# Editing a minibinder against the flagellar protein FlhE

The target is an FlhE family flagellar protein from Hafniaceae bacteria, or possibly one domain of it.

Target sequence: MGIPAGATIQDVVWRYQLLNPAPAGLAVQLCSPQRCFWLDSANGQSSALQGESAASPLTMTLQIPGKGVIYPPVRVVSQQVIVNYR

Its binding site consists mostly of beta strands and the loops beside them. The binder is a 74-residue miniprotein.

Starting binder: DSSHYIIFFFPYYAELLREAAGDPERRRRILAEMQRHMREEMEEAERLAARFPRGRRAPDFAAADSIEFINLSD

Predicted structure:
């Protein structure tokens, strides 16, 4: 990636796709090494990571509350993150 | 002034490729399907980027085997 040193995130636009419909209670967060924010839908926009290094590795974590086996299993087909930076 | 880059990750196909280790024909079929899906997703990403502030795009990503990944996991 040709990201300039010192560039910082302005906002992010995300989209994820699941193989099967999202189970009730699915919670998804997107994190830089320093911060996380919750994704309120399968796609959207947020400035929650504003100021983090544009070169930060980002992690998307999917969580489902409750006990017992989840069926069908949650499988992620694709994840997209558009990082707008300055 | 703003710029952007786009990160794609295809966990489902990555899992299928791991499961198809040692089966070259199956791996080729999985890669072909993933490549087609990636083109569709890049078109959608272009539409999403157009809805938000513009900037220079990051370099395009290569096929899944060589795509630079961020740490996306479930």
């Amino acid at each position: 990636m040709g990201i300039p040193a010192g560039a910082t995130i302005q906002d992010v636009v995300w989209r994820y796709q699941l193989l099967n419909p999202a189970p009730a209670g699915l919670a998804v967060q997107l994190c830089s090494p320093q911060r996380c924010f919750w994704l309120d839908s399968a796609n959207g926009q947020s400035s929650a990571l504003q100021g983090e290094s544009a070169a930060s590795p980002l992690t998307m974590t999917l969580q489902i509350p409750g006990k017992g086996v989840i069926y069908p299993p949650v499988r992620v087909v694709s994840q997209q993150v558009i990082v707008n930076y300055r | 002034d703003s710029s952007h880059y786009i990160i794609f990750f295809f966990p489902y196909y990555a899992e299928l490729l791991r499961e198809a280790a040692g089966d070259p024909e199956r791996r080729r079929r999985i890669l072909a399907e993933m490549q087609r899906h990636m083109r569709e997703e890049m078109e959608e990403a272009e539409r999403l980027a157009a809805r938000f502030p513009r900037g220079r795009r990051a370099p395009d990503f290569a096929a899944a085997d060589s795509i630079e990944f961020i740490n996306l996991s479930d």

At the start, the binder's first strand pairs with the target strand running through Gln79, Val81, Val83 and Tyr85. Its first helix begins beside target Val76, and its second lies across target Arg15.

Nothing here is measured in a lab: both the structures and the effects of the edits are computer predictions. Each round applies script-chosen edits to the best binder so far, called the reference, and edited positions always belong to the binder.

1. What does Ala58Glu do in a binder loop? Result: predicted affinity is about the same, and the starting design remains the reference. Ala58 has no lasting contact with the target. The variant cannot be placed reliably, so there is no telling what the glutamate touches.

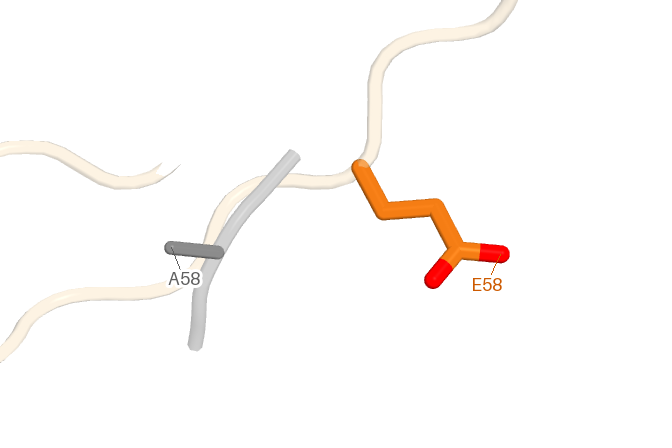
Ala58Glu is overlaid on the earlier pose, with the old side chain gray and the new one orange; target residues, blue in the close-ups, are too distant to appear here. Only one of the repeated predictions is pictured each time, with dashes for its possible hydrogen bonds; the discussion ignores those that don't recur across predictions.

2. What comes of Phe9Ala/Ala45Met, which shrinks a strand residue and enlarges a helix residue? Result: predicted affinity is higher, and both edits enter the reference. Ala9 keeps the backbone hydrogen bond to target Gln79 and now also nestles against it. Where Ala45 only grazes target Gln80 and Ile82, methionine rests against both and reaches Val13 and Arg15. Binder Arg54 also gains a salt bridge to target Asp11 and contact with Asn84. The long, flexible methionine plausibly fills a gap between helix and sheet, though this round cannot divide the credit.

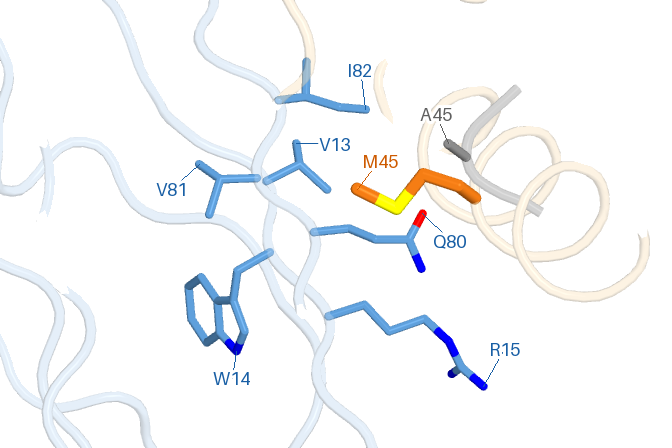
Ala45Met is shown with target Val13, Arg15, Gln80, Ile82 and their neighbours.

3. How does Ala9Val/Arg56Tyr fare? Result: the pair has lower predicted affinity and is dropped. Val9 meets target Gln79 just as alanine does, and neither residue at loop position 56 holds onto the target. Binder Glu41 stops leaning on target Arg15, but other contacts appear, including binder Phe10 with target Val77. These shifts do not clearly explain the loss.

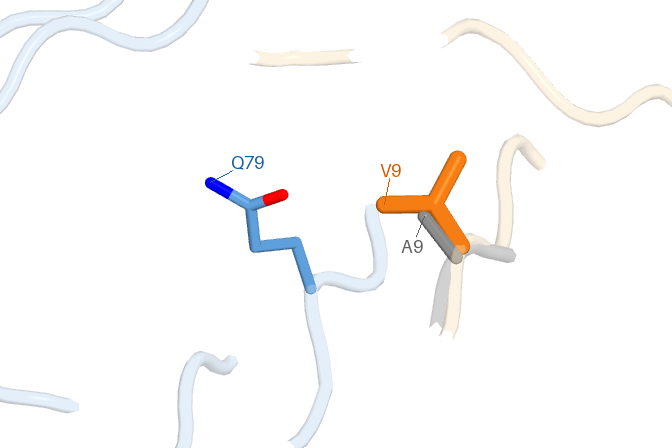
Ala9Val is shown beside target Gln79.

4. Does Glu68His, in the binder's tail, make a difference? Result: predicted affinity holds level, so Glu68 stays. Glutamate makes backbone hydrogen bonds with target Leu58 and Met60, while histidine keeps only the link to Leu58. The exact pairing here seems to matter little.

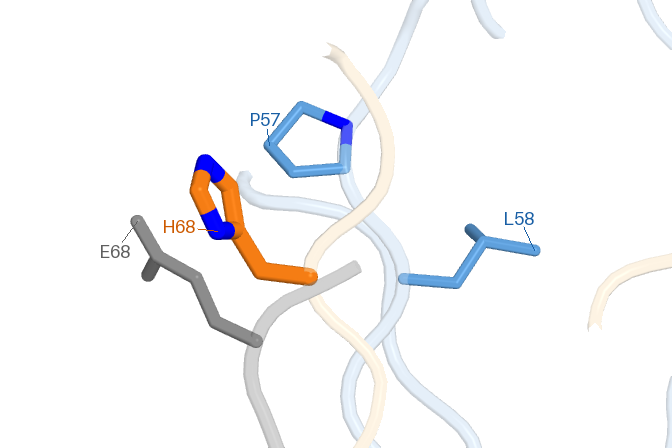
Glu68His is shown near target Pro57 and Leu58, with the old binder overlaid on the new pose.

5. What happens with Ser3Gly/His4Gln/Phe8His along the first strand? Result: higher predicted affinity makes this the new reference. Gly3 gives up side-chain contact with target Tyr85 but keeps the backbone bond. Gln4 lies against target Ile82 and Asn84, as histidine does, and adds a hydrogen bond to Asn84. His8 takes over phenylalanine's contact with target Gln80, and binder Ser2 now meets target Arg86. Polar side chains may suit the target's amides here, although no edit is tested alone.

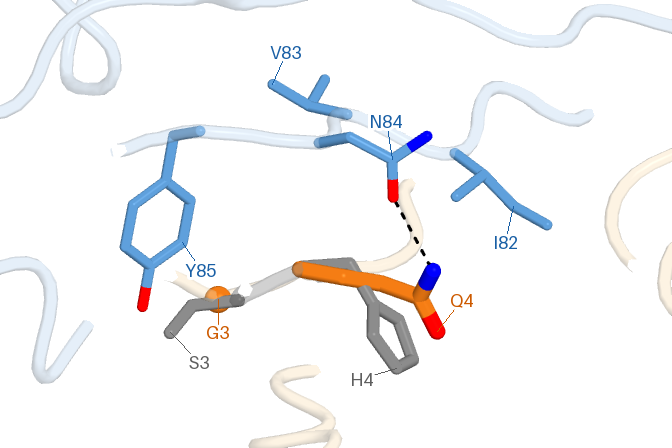
His4Gln and Ser3Gly are shown along target Ile82, Val83, Asn84 and Tyr85.

6. What if Ile70His/Leu72Trp puts more rings into the tail? Result: predicted affinity scarcely moves, and neither edit is kept. His70 retains the backbone bond to target Leu62 but loses isoleucine's contact with Thr61. The larger Trp72 touches target Thr61 as well as Gln63, so the changes may offset each other.

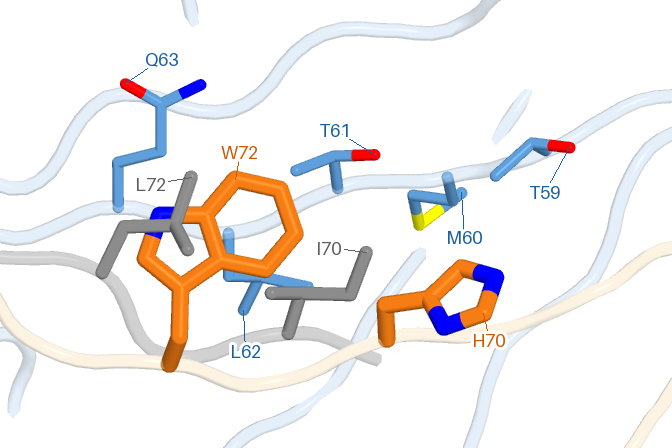
Leu72Trp and Ile70His are shown with the target stretch from Thr59 to Gln63.

7. Where does Glu44Arg/Ala49Met on the second helix lead? Result: to similar predicted affinity, leaving the reference as it is. Arg44 puts a positive charge near target Arg15, in place of a complementary acid. Met49 turns a glancing contact with target Ile82 into a fuller one, while binder Phe69 leaves target Val76. Added packing might balance repulsion, or both might be minor.

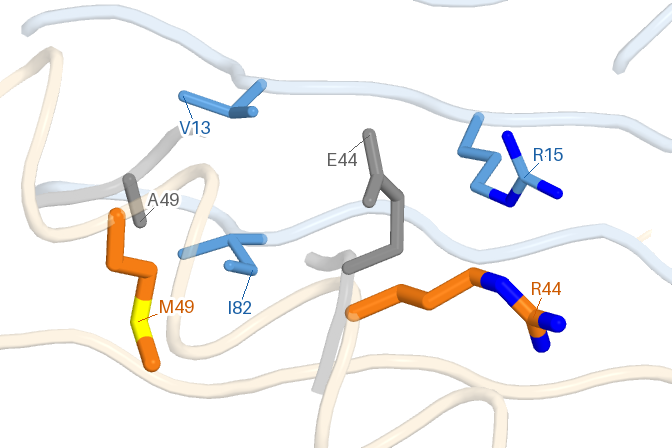
Glu44Arg and Ala49Met are shown with target Val13, Arg15 and Ile82.

8. What is the effect of Gln4Trp/Pro11Phe/Phe69Arg? Result: predicted affinity is lower, and the edits are discarded. Trp4 still covers target Ile82 and Asn84 but lacks the hydrogen bond. Phe11 loses proline's seat on target Val76, and binder Tyr12 loses its backbone bond to that valine. Arg69 trades hydrophobic contact with target Leu62, Val74 and Val76 for contact with Thr61 and a backbone bond to Leu62. Loosening around target Val76 is a plausible cause, despite new hydrogen bonds elsewhere, but no single edit can be blamed.

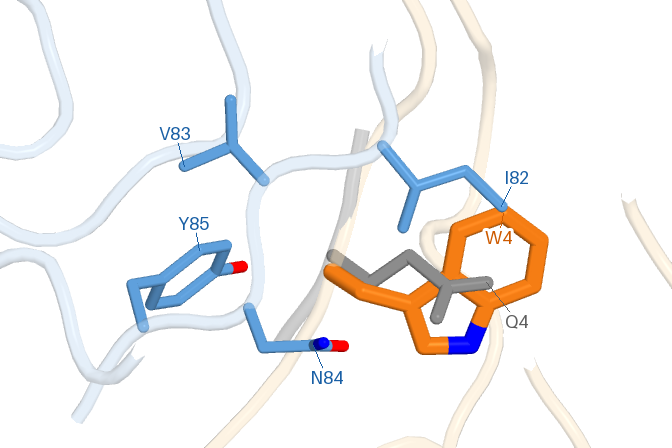
Gln4Trp is shown with target Ile82, Val83, Asn84 and Tyr85.

9. How does the binder respond to Phe10Ala/Pro11Ile/Glu41Gln? Result: predicted affinity is far lower, and the reference stands. In the reference, Phe10 rests on target Ser78, Pro11 sits on target Val76, and Glu41 forms a salt bridge with target Arg15. The variant has no dependable modelled placement, so its contacts are unknown. Removing a ring and a rigid proline where strand turns into helix could disturb the binder's shape, but that is an inference.

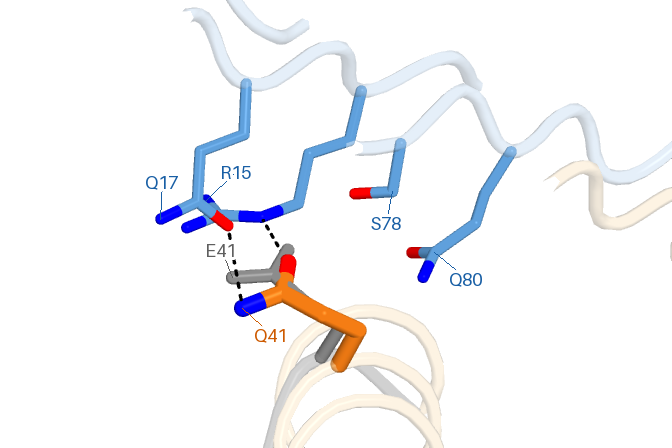
Glu41Gln is shown with target Arg15, Gln17, Ser78 and Gln80.

10. What follows from Gly3Ser/Met42Arg/Met45Ala? Result: lower predicted affinity, so none is carried forward. Ser3 regains contact with target Tyr85, and Arg42 brushes target Gln80 where methionine has no stable contact. Ala45 gives up methionine's close fit against target Arg15, Gln80 and Ile82. Together with round 2, this suggests that position 45 needs reach, though both rounds include other edits and contact shifts elsewhere.

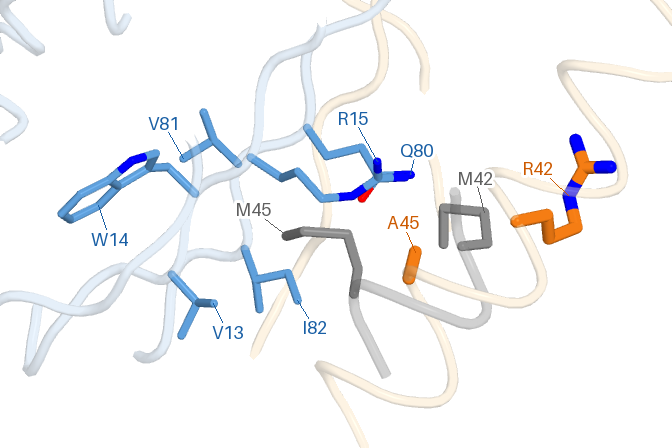
Met45Ala and Met42Arg are shown with target Val13 to Arg15 and Gln80 to Ile82.

11. Does the isomer swap Ile70Leu matter? Result: predicted affinity is essentially unchanged, and isoleucine remains. Ile70 lies against target Thr61 and bonds to the backbone of Leu62, whereas leucine only skims that stretch. Once more, a tail contact appears dispensable.

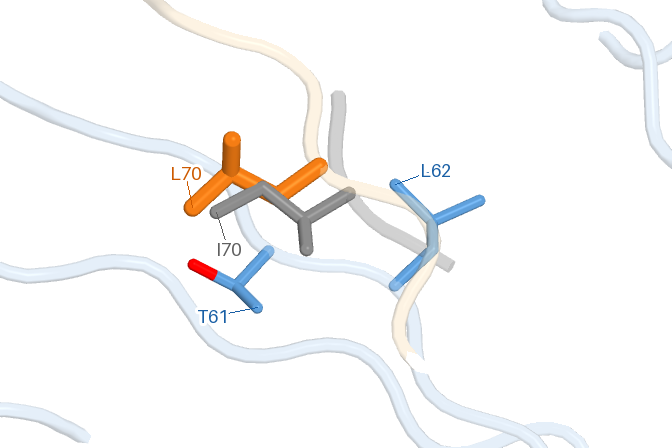
Ile70Leu is shown beside target Thr61 and Leu62.

12. What does Ala9Tyr do on its own? Result: predicted affinity comes out lower, so alanine is retained. Both residues make the backbone bond to target Gln79, and binder His8 and Glu41 even gain hydrogen bonds to target Gln80, so the contacts do not account for the drop. Still, designs with phenylalanine, valine or tyrosine here all trail their alanine counterparts, suggesting that a small side chain fits best.

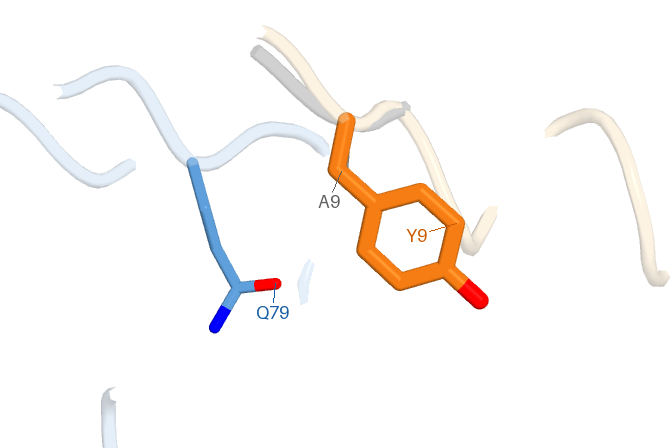
Ala9Tyr is shown beside target Gln79.

13. What about Tyr13Leu/Phe52Leu, which exchanges rings for leucines? Result: this variant is lower in predicted affinity and is set aside. Tyr13 lightly touches target Val77 and Phe52 leans on target Gln45, while neither leucine keeps a firm contact. Binder Leu48 also loses target Val13. One or both rings may supply reach that leucine lacks.

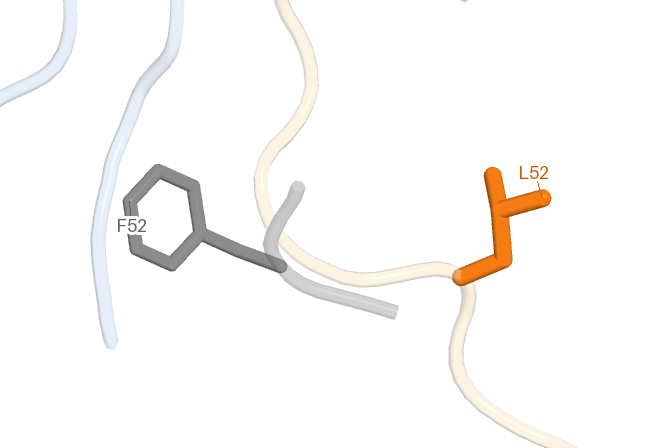
Phe52Leu is shown with the old binder overlaid on the new pose and no target residue near enough to draw.

14. How does Glu41Gly/Glu44Asp play out beside target Arg15? Result: there is no clear change in predicted affinity, and the reference is kept. Gly41 loses the salt bridge to that arginine, but Asp44 forms one where Glu44 merely makes contact. Binder Tyr13 also settles against target Val77, while binder Phe69 leaves target Val76. The arginine's partner can apparently move along the helix.

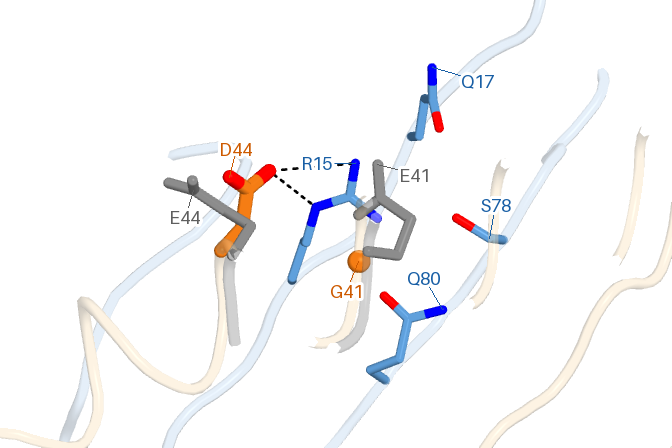
Glu41Gly and Glu44Asp are shown with target Arg15, Gln17, Ser78 and Gln80.

15. What does Phe10Tyr/Asp74Asn bring? Result: predicted affinity is higher, and the reference takes both edits. Tyr10 keeps the ring against target Ser78 and adds a hydrogen bond to Gln80, presumably through its hydroxyl. At the binder's end, Asp74 grazes target Pro65 and Gly66, and Asn74 is similarly faint against target Lys67. The new bond is a tempting explanation, but removing a charge could also contribute.

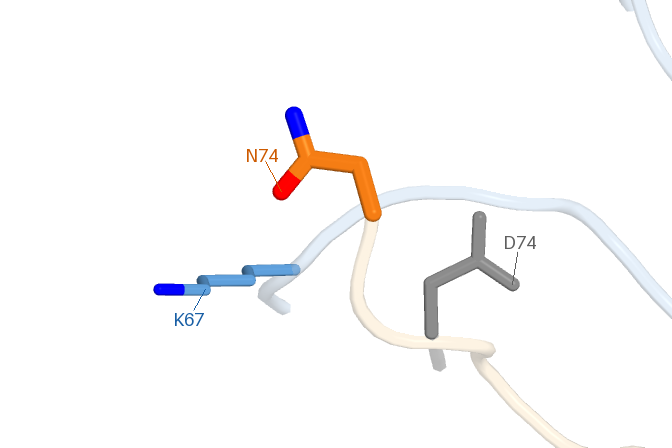
Asp74Asn is shown near target Lys67, with the old binder overlaid on the new pose.

16. What happens when Glu41Gln is made alone? Result: it gives higher predicted affinity and joins the reference. The salt bridge to target Arg15 gives way to hydrogen bonds with both Arg15 and Gln17, and contact with target Gln80 persists. An amide can both donate and accept hydrogen bonds, which may suit this polar cluster. Binder His37 releases target Gln17, and binder Phe69 shifts from target Leu62 to Met60 and Gln79. The large loss in round 9 now looks more likely to involve positions 10 and 11, although the surrounding sequence differs.

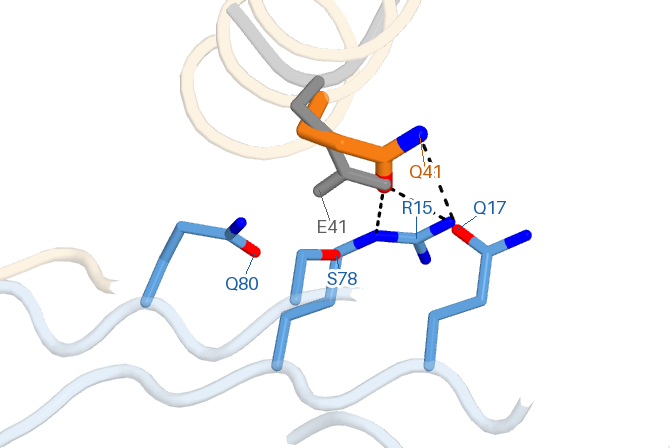
Glu41Gln is shown among target Arg15, Gln17, Ser78 and Gln80.

17. Does Ser2Asn/Phe52Tyr shift anything? Result: predicted affinity stays much the same, and the edits are not adopted. Asn2 has only slight contact with target Tyr85 and Arg86, where serine rests against Arg86. Tyr52 keeps phenylalanine's contact with target Gln45 but not Val13. Either ring seems acceptable there.

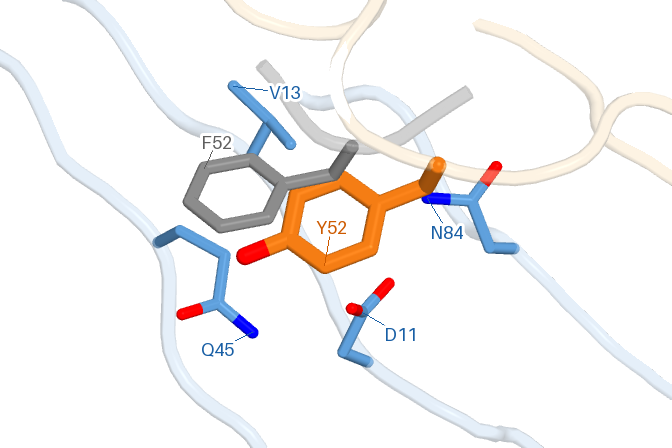
Phe52Tyr is shown with target Asp11, Val13, Gln45 and Asn84.

The best design is the reference from round 16, with far higher predicted affinity than the start. It carries Ser3Gly/His4Gln/Phe8His/Phe9Ala/Phe10Tyr/Glu41Gln/Ala45Met/Asp74Asn.

Final binder: DSGQYIIHAYPYYAELLREAAGDPERRRRILAEMQRHMREQMEEMERLAARFPRGRRAPDFAAADSIEFINLSN

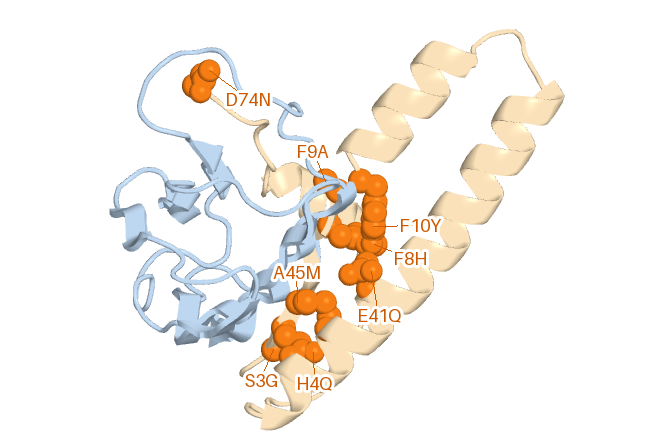
The final complex has the target in pale blue and the binder in pale orange, with side chains that differ from the start as orange spheres.

The predictions favor a binder whose positions 3, 5, 7 and 9 pair through the backbone with target Tyr85, Val83, Val81 and Gln79. Along that strand, they favor a small residue at 9 and, as a group, Gly3 with polar Gln4 and His8. Where strand becomes helix, the preferred design has an aromatic Tyr10 against target Ser78, with binder Pro11 and Tyr12 holding target Val76. The hydrogen bond from Tyr10 is absent in the final model, so its ring contact is the more consistent feature.

On the second helix, the predictions favor a neutral amide at 41 for target Arg15 and Gln17, and a long hydrophobic side chain at 45 spanning target Val13 and Ile82. An aromatic residue at loop position 52 also appears useful. The tail tolerates the changes tried at 68, 70 and 72, without predicted gain.

The clearest thing to avoid is bulk at position 9. On the evidence of combined edits, the predictions also disfavor shortening Met45, replacing the rings at 13 and 52 with leucine, and above all disturbing the aromatic residue and proline at 10 and 11.